# Side-chain replacements in a minibinder against a DUF5640 domain-containing protein

The target is a DUF5640 domain-containing protein from the Terrabacteria group, represented by this sequence: MALQKKNLQGEAKKAETPKTETAKEEEKKEPTDLTGTWKSEDNNGSWQEATITDSTIEINWVSDNGDTRSLYWAGSYDAPTEYVEEYSWTSNNDHEKTDMALLASGDDTKDFTFKDGMISYEASAMGTTTTVKLEKQ

The starting design is a helical minibinder of 66 residues: QKYLEFLKDYLSEDDYRFLEDNFDIFIKQLIKEGKIKNPEEVEEKIKEIGPKEFLKLMKFFYSVLQ

Backbone model:
């Protein structure tokens, strides 16, 4: 199977409307891997930092240029099983961890979206809800 | 705030004032996230965590809101 065959061809078969790397012959792409460390923008020495493993996501509030950390979220991560450019999962709160942390979210679930190379979610504090965007480190 | 007065023995006047000035905001957040059920529980929660650790966390939380 030529890896780039449909990529180069503009074959107008209706089956290929989505803009993958052209043509399905590149079906051999590895599943999207979101594991690792992800950080939000640094706002005066404070940010959120997530660590994603095979099955979990943990997010910390970080301040004092990295010297102070407090748990914000601990929950499940459902890894993609194929290559995707956009992906979402619903994380289930690990209350055994988050109930012990004063500044952690009490939500039963949290929705995460991977899009445009970033992971995003909503964080609420003090009556304000903000979308947090994380970049892979 | 009567639920914070015991902290006068543990905290500087400036740090105590910081907690007093932001009491409503901190308590509402703690209730929202299920850490306490009502303001009366805050004294017990502070004693459980420790006055200085509680202050550190509240200052941290305040800084995140900037």
């Amino acid at each position: 199977m030529a890896l780039q065959k449909k990529n180069l061809q503009g074959e107008a078969k209706k089956a290929e409307t989505p803009k993958t790397e052209t043509a399905k012959e590149e079906e051999k792409k590895e599943p999207t891997d979101l594991t690792g460390t992800w950080k939000s923008e640094d706002n005066n020495g404070s940010w959120q930092e997530a660590t994603i493993t095979d099955s979990t996501i943990e997010i910390n509030w970080v301040s004092d240029n990295g010297d102070t950390r407090s748990l914000y979220w601990a929950g499940s991560y459902d890894a993609p099983t194929e290559y995707v450019e956009e992906y979402s999962w619903t994380s289930n709160n690990d209350h055994e961890k988050t109930d012990m942390a004063l500044l952690a979210s009490g939500d039963d679930t949290k929705d995460f979206t991977f899009k445009d190379g970033m992971i995003s979610y909503e964080a609420s504090a003090m009556g304000t809800t903000t979308t947090v965007k994380l970049e892979k480190q | 705030q009567k639920y914070l007065e015991f902290l006068k023995d543990y905290l500087s006047e400036d740090d105590y004032r910081f907690l007093e000035d932001n009491f409503d905001i901190f308590i509402k957040q703690l209730i929202k996230e299920g850490k306490i059920k009502n303001p009366e529980e805050v004294e017990e929660k502070i004693k459980e965590i420790g006055p200085k650790e509680f202050l550190k966390l509240m200052k941290f939380f305040y800084s995140v809101l900037q």

The site has two main parts. One is the target segment from T98 to G106, which passes from a helix into a loop and offers the hydrophobic side chains of L102 and L103 along with backbone groups available for hydrogen bonding. The other is a surface of target strands bearing W61, S63 and A125, with M126 in an adjoining loop. The starting binder meets the site chiefly through its second and fourth helices.

All structures and binding outcomes described here are computed predictions, not measurements. Each mutant is compared with its parent, the best design at that point.

## I25->L

Binder I25, in the second helix, rests against target M126. Per the model, binding after I25->L moves downward relative to the parent, which is retained. The mutant cannot be placed reliably on the target, so its contacts offer no explanation. Since leucine matches isoleucine in size and hydrophobicity, side-chain shape may matter here.

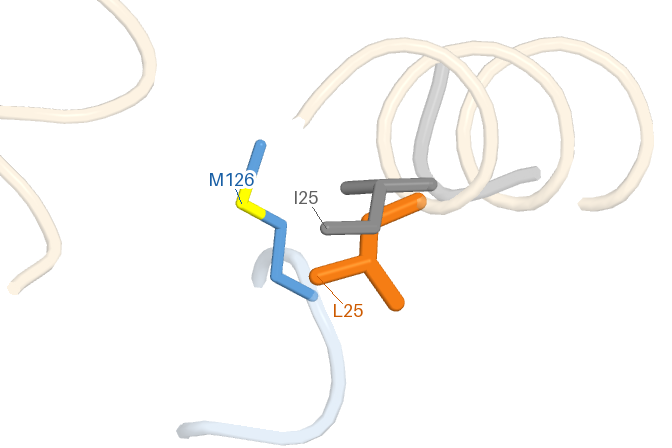
I25->L beside target M126, with the old side chain in gray, the new one in orange and the target in blue. In every panel, a dashed line is a polar contact in that particular model; the discussion ignores those that don't recur across predictions.

## F26->I, Q29->E, F61->W and V64->G

In the binder's second helix, F26 touches target M126, while Q29 touches target A125 and hydrogen-bonds to the M126 backbone. In the fourth helix, F61 lies against target L103 and A125, and V64 against target W61. It seems from the prediction that these replacements are together favorable to binding, and the mutant becomes the parent.

Binder I26 and E29 preserve the earlier interactions, and E29 also leans on target M126. The larger ring of binder W61 spans target W61, L103, A125 and M126, while G64 only grazes target W61. Binder L65 exchanges target M126 for A123 and S124. The broad reach of the tryptophan is a plausible source of the gain, although no replacement is tested alone.

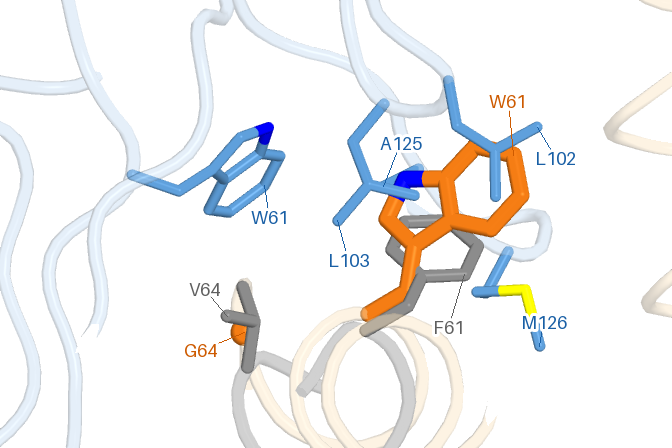
F61->W and V64->G with target W61, L103, A125 and M126.

## E29->G, Y62->V, L65->Y and Q66->D

Binder E29 engages target A125 and M126, and Y62 also touches M126. At the binder's tail, L65 covers target W61 and A123 to A125, while Q66 brushes target N43. Grafting these replacements onto the parent leaves its predicted grip about unchanged, and they are not carried forward.

Binder G29 and D66 make no lasting contact, V62 still meets target M126, and Y65 lies on target W61, A125 and T128. The binder's W61 loses touch with the target's W61. Gains may offset losses, but the contacts do not clearly explain the even result.

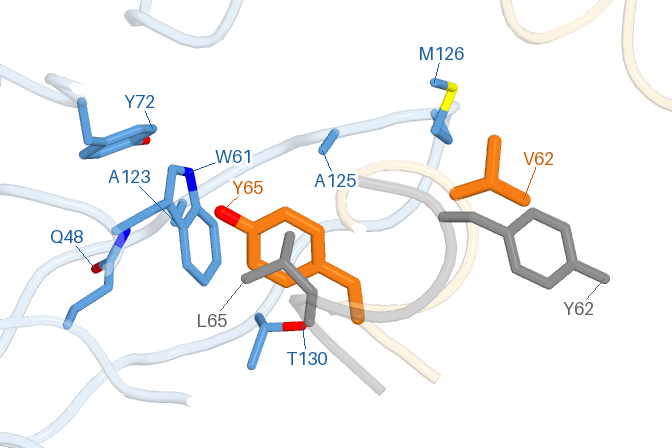
L65->Y and Y62->V with target W61, A123, A125 and M126.

## L57->M

Binder L57, in the fourth helix, sits against target L102 and L103. Introduced into this binder, L57->M is a predicted setback for binding, so leucine stays. Methionine reaches the same target leucines, but binder W61 loses contact with target W61 and A125. The longer, more flexible chain may disturb the seating of the tryptophan one helical turn away.

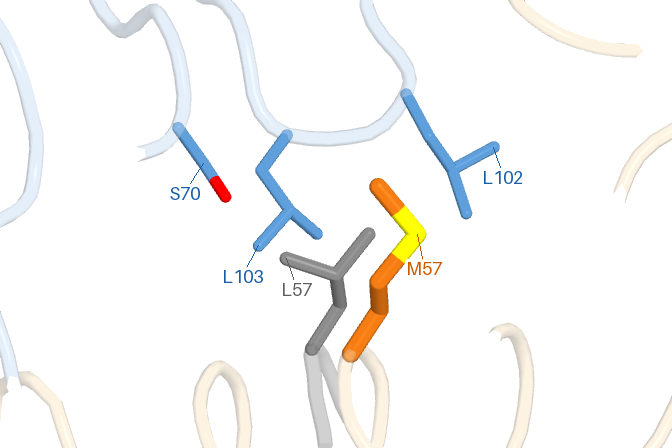
L57->M with target S70, L102 and L103.

## E33->Y

Binder E33, in the second helix, hydrogen-bonds to the backbone of target G106 and lies near the similarly charged target D107. For the E33->Y mutant, predicted affinity falls sharply, and the parent stands. Tyrosine rests on target S105 and G106 without forming the hydrogen bond. Any benefit from removing the charge is apparently outweighed by the lost bond or the bulk of the ring.

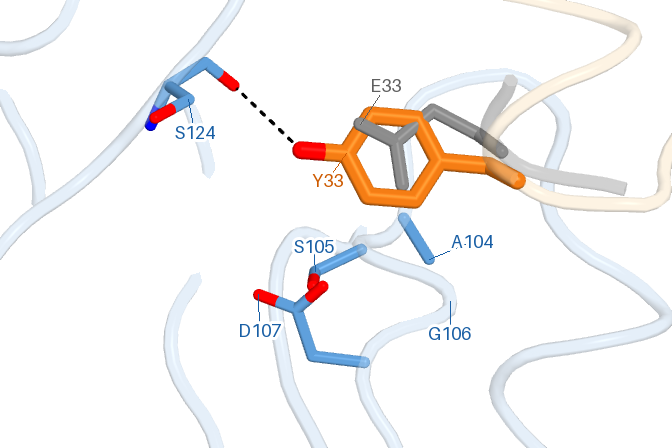
E33->Y with target S105, G106 and D107.

## E29->V

Binder E29 lies against target A125 and M126 and bonds to the latter's backbone. Per the model, binding after E29->V moves steeply downward, and glutamate is kept. No dependable bound arrangement emerges. Valine is short, has no side-chain hydrogen-bonding group and is less suited to a helix, any of which could contribute.

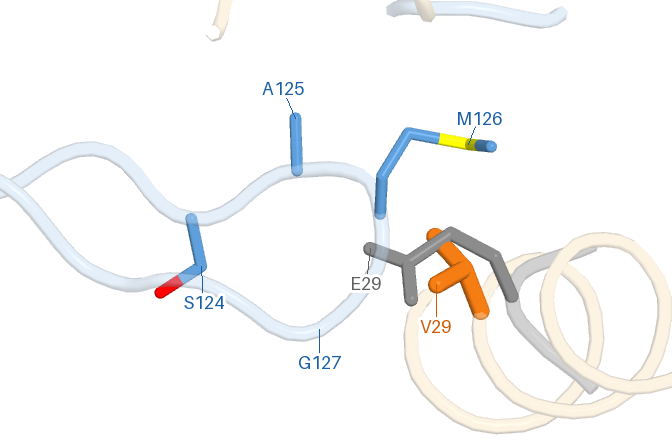
E29->V with target S124, A125, M126 and G127.

## I25->W, E29->W, K45->L and Y62->S

Binder I25, E29 and Y62 all touch target M126, while K45, in the third helix, touches target L102. It seems that this set, when modelled in the parent, is highly unfavorable to binding, and it is discarded. The binder's position becomes uncertain. Two new indole rings may crowd target M126, and the glutamate that bonded to its backbone is gone, but the individual effects cannot be separated.

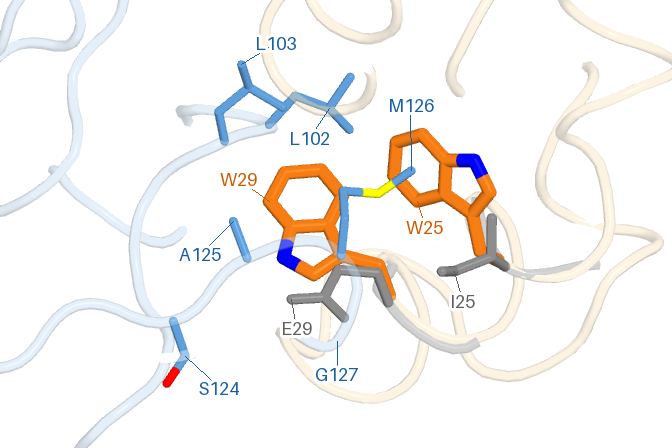
E29->W and I25->W, laid onto the parent's pose, near target A125, M126 and G127.

## L30->V, E33->Y, K45->N and W61->G

Binder L30 and K45 contact target L102, E33 bonds to target G106, and binder W61 bridges target W61, L103, A125 and M126. Grafting these replacements onto the parent greatly loosens its predicted grip, and none is adopted. The model finds no convincing complex. E33->Y is already damaging alone, and exchanging tryptophan for glycine probably adds a cavity at the interface.

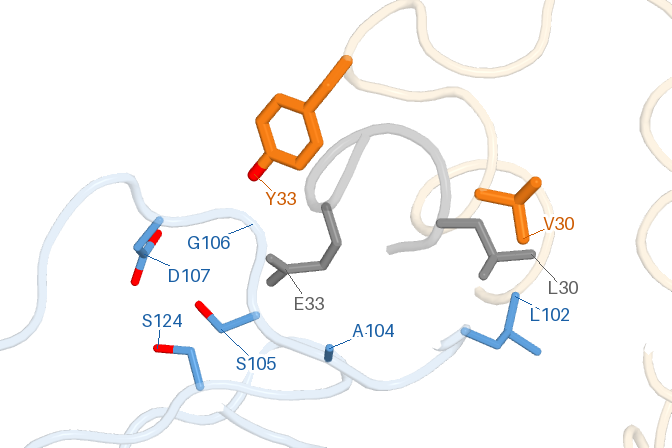
E33->Y and L30->V, superimposed on the parent's pose, near target L102, S105, G106 and D107.

## E29->Q, L57->K, W61->I and Y62->L

Binder E29 and Y62 meet target M126, L57 covers target L102 and L103, and binder W61 reaches both parts of the site. Introduced together, these replacements are a major setback for predicted binding, leaving the parent in place. No trustworthy contacts can be read. A lysine charge against the target leucines and the loss of the broad indole are both plausible causes, though neither is isolated.

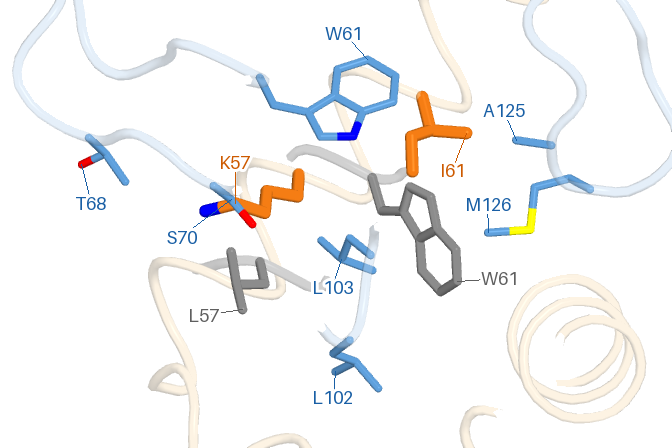
W61->I and L57->K with target W61, L102, L103 and M126.

## K35->L

Binder K35, in the loop after the second helix, hydrogen-bonds to the backbones of target T98, A101 and A104 and lies along L102. For the K35->L mutant, computed affinity falls far below that of the parent, so lysine remains. The binding geometry is unresolved. Lysine's ammonium group can donate hydrogen bonds to backbone carbonyls where the target helix ends, and leucine's inability to do so likely removes an anchor.

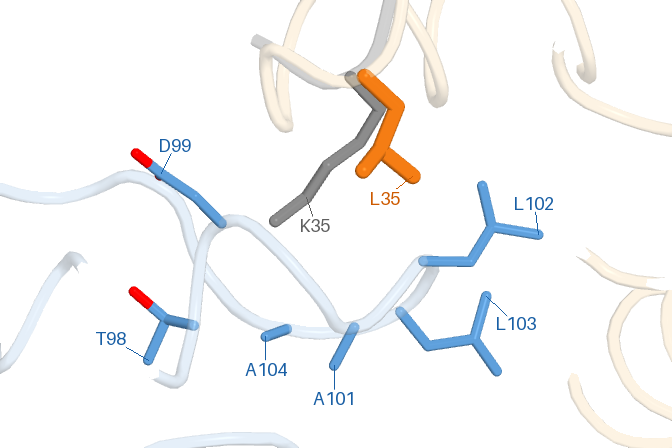
K35->L, laid onto the parent's pose, with target T98, A101, L102 and A104.

## L30->P

Binder L30 projects from the second helix onto target L102. Per the model, binding after L30->P moves far downward, and the replacement is dropped. The mutant has no well-defined position on the target. Proline lacks the amide hydrogen needed within a helix, so it probably distorts the segment that presents binder E29 and E33.

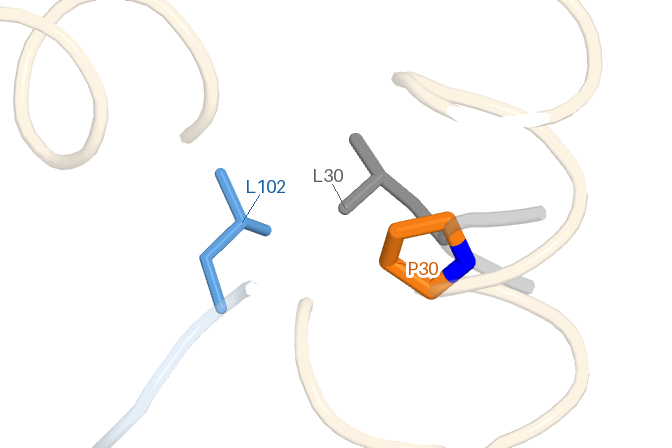
L30->P beside target L102.

## W61->Y

Binder W61 lies against target W61, L103, A125 and M126. It seems that W61->Y, when placed in the parent, is strongly unfavorable to predicted binding, and tryptophan is retained. With no reliable complex to inspect, the reason is uncertain. An aromatic ring alone appears insufficient: tyrosine covers less surface and may bring its hydroxyl into a nonpolar patch.

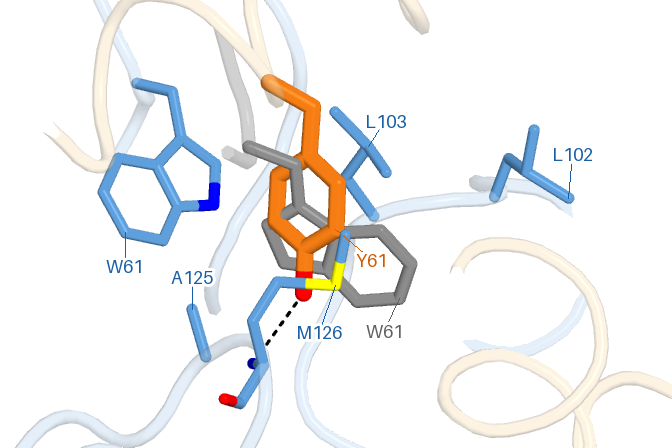
Binder W61->Y with target W61, L103, A125 and M126.

## E33->N

Binder E33 bonds to the target G106 backbone while holding its negative charge near target D107. Grafting E33->N onto the parent greatly improves its predicted grip, and this mutant becomes the parent.

Asparagine keeps the hydrogen bond and also fits against target S105 and G106. Its neutral amide probably relieves repulsion from target D107. Tyrosine is also neutral yet fares poorly, so the gain seems to depend on removing the charge while keeping a compact group that can bond to the backbone.

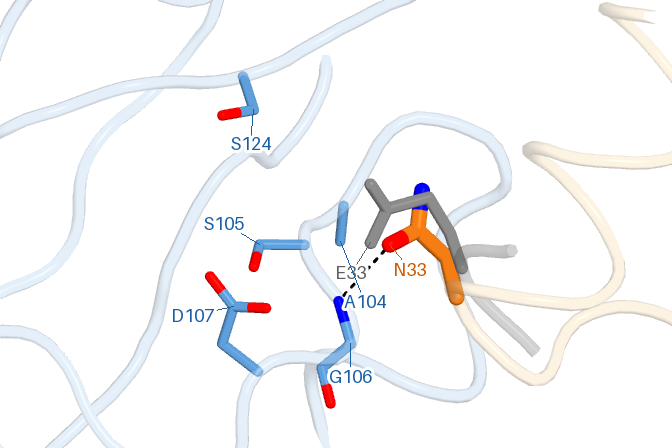
E33->N with target S105, G106 and D107.

## W61->M

In the new parent, binder W61 still touches target W61, L103, A125 and M126. Introduced into this binder, W61->M is a setback for modelled binding and is not kept. Methionine holds target L103 and M126 but misses target W61 and A125, and binder L65 loses target T128. As with tyrosine, a smaller side chain seems unable to stand in for the indole.

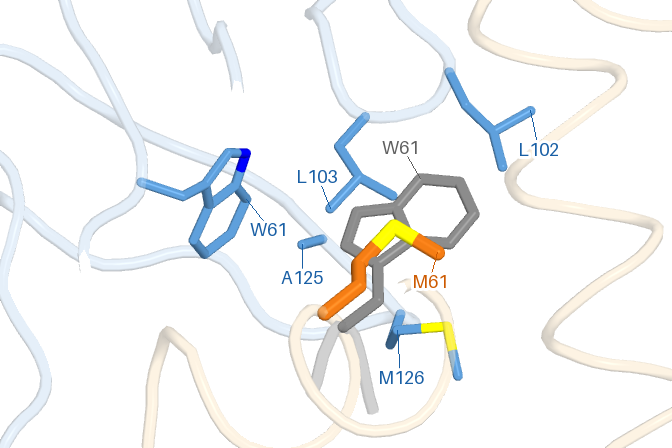
Binder W61->M with target W61, L103, A125 and M126.

## L30->I, I49->V, F60->I and Q66->M

Binder L30 and I49 both touch target L102. Binder F60 meets target W61, S63 and L103, and the backbone of Q66 bonds to target N43. For this mutant, expected affinity falls relative to the parent, which is retained.

Binder I30 still reaches target L102, but the shorter V49 has no stable contact. Binder I60 meets target W61, T68 and L103, while M66 merely skims target T128. Elsewhere, binder N22 gains target M126 and K56 gains target T68, while E29 stops packing against M126. Thinner coverage of target L102 or the lost bond to N43 may contribute to the decline.

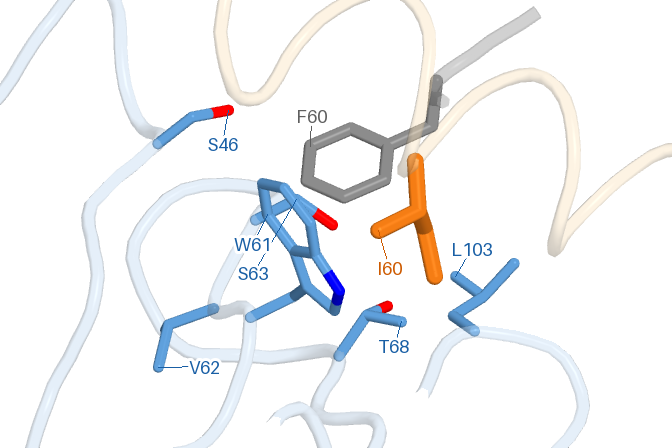
F60->I in the combined mutant, with target W61, S63, T68 and L103.

## F60->I

Binder F60, in the fourth helix, rests on target W61, S63 and L103. Per the model, binding after F60->I alone moves upward, and the replacement is carried forward.

Isoleucine keeps target W61 and L103 and gives up the polar S63. A compact aliphatic group may fit this hydrophobic surface more easily, although the contacts do not establish why. The result suggests that the preceding mutant's decline arises from one or more of its other replacements.

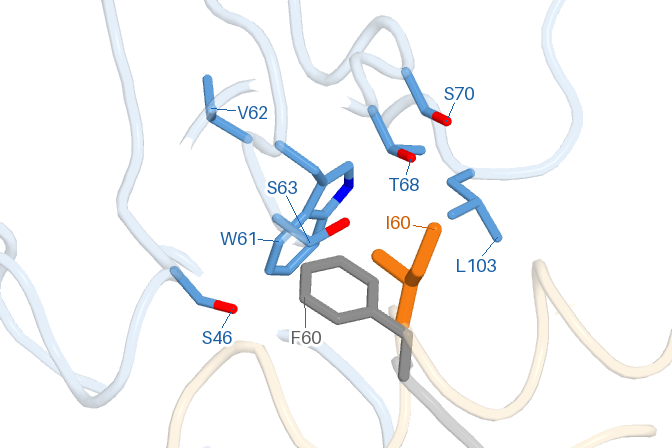
F60->I alone, with target W61, S63, S70 and L103.

## The resulting design and what the target favors

The best design carries F26->I, Q29->E, E33->N, F60->I, F61->W and V64->G. It is predicted to bind far better than the starting design, with a confidently modelled interface.

Its sequence is: QKYLEFLKDYLSEDDYRFLEDNFDIIIKELIKNGKIKNPEEVEEKIKEIGPKEFLKLMKIWYSGLQ

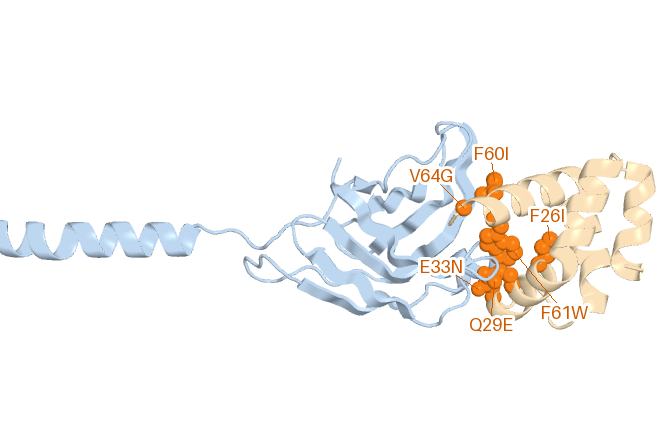
The final complex, with the target in pale blue, the binder in pale orange and the side chains that differ from the start as orange spheres.

The predictions favor a binder that covers the target's hydrophobic residues with closely fitted side chains. Tryptophan at binder position 61 links target W61, L103 and M126, supported by leucine at 57 and isoleucine at 60. Binder L30, I49 and F54 help enclose target L102, I25 and I26 meet target M126, and L65 lies across the target strands. The separate contributions of F26->I, Q29->E and V64->G remain unknown.

Around this core, the predictions favor polar side chains that bond to the target backbone: lysine at binder position 35 for target T98, A101 and A104, a residue such as glutamate at 29 for target M126, and a small, neutral asparagine at 33 for target G106. They disfavor a negative charge or a bulky ring at binder position 33, valine at 29, leucine at 35, proline within the second helix and smaller substitutes for the tryptophan at 61. Even conservative exchanges at binder positions 25 and 57 lower predicted binding, suggesting that this target asks for the right shape as well as hydrophobicity.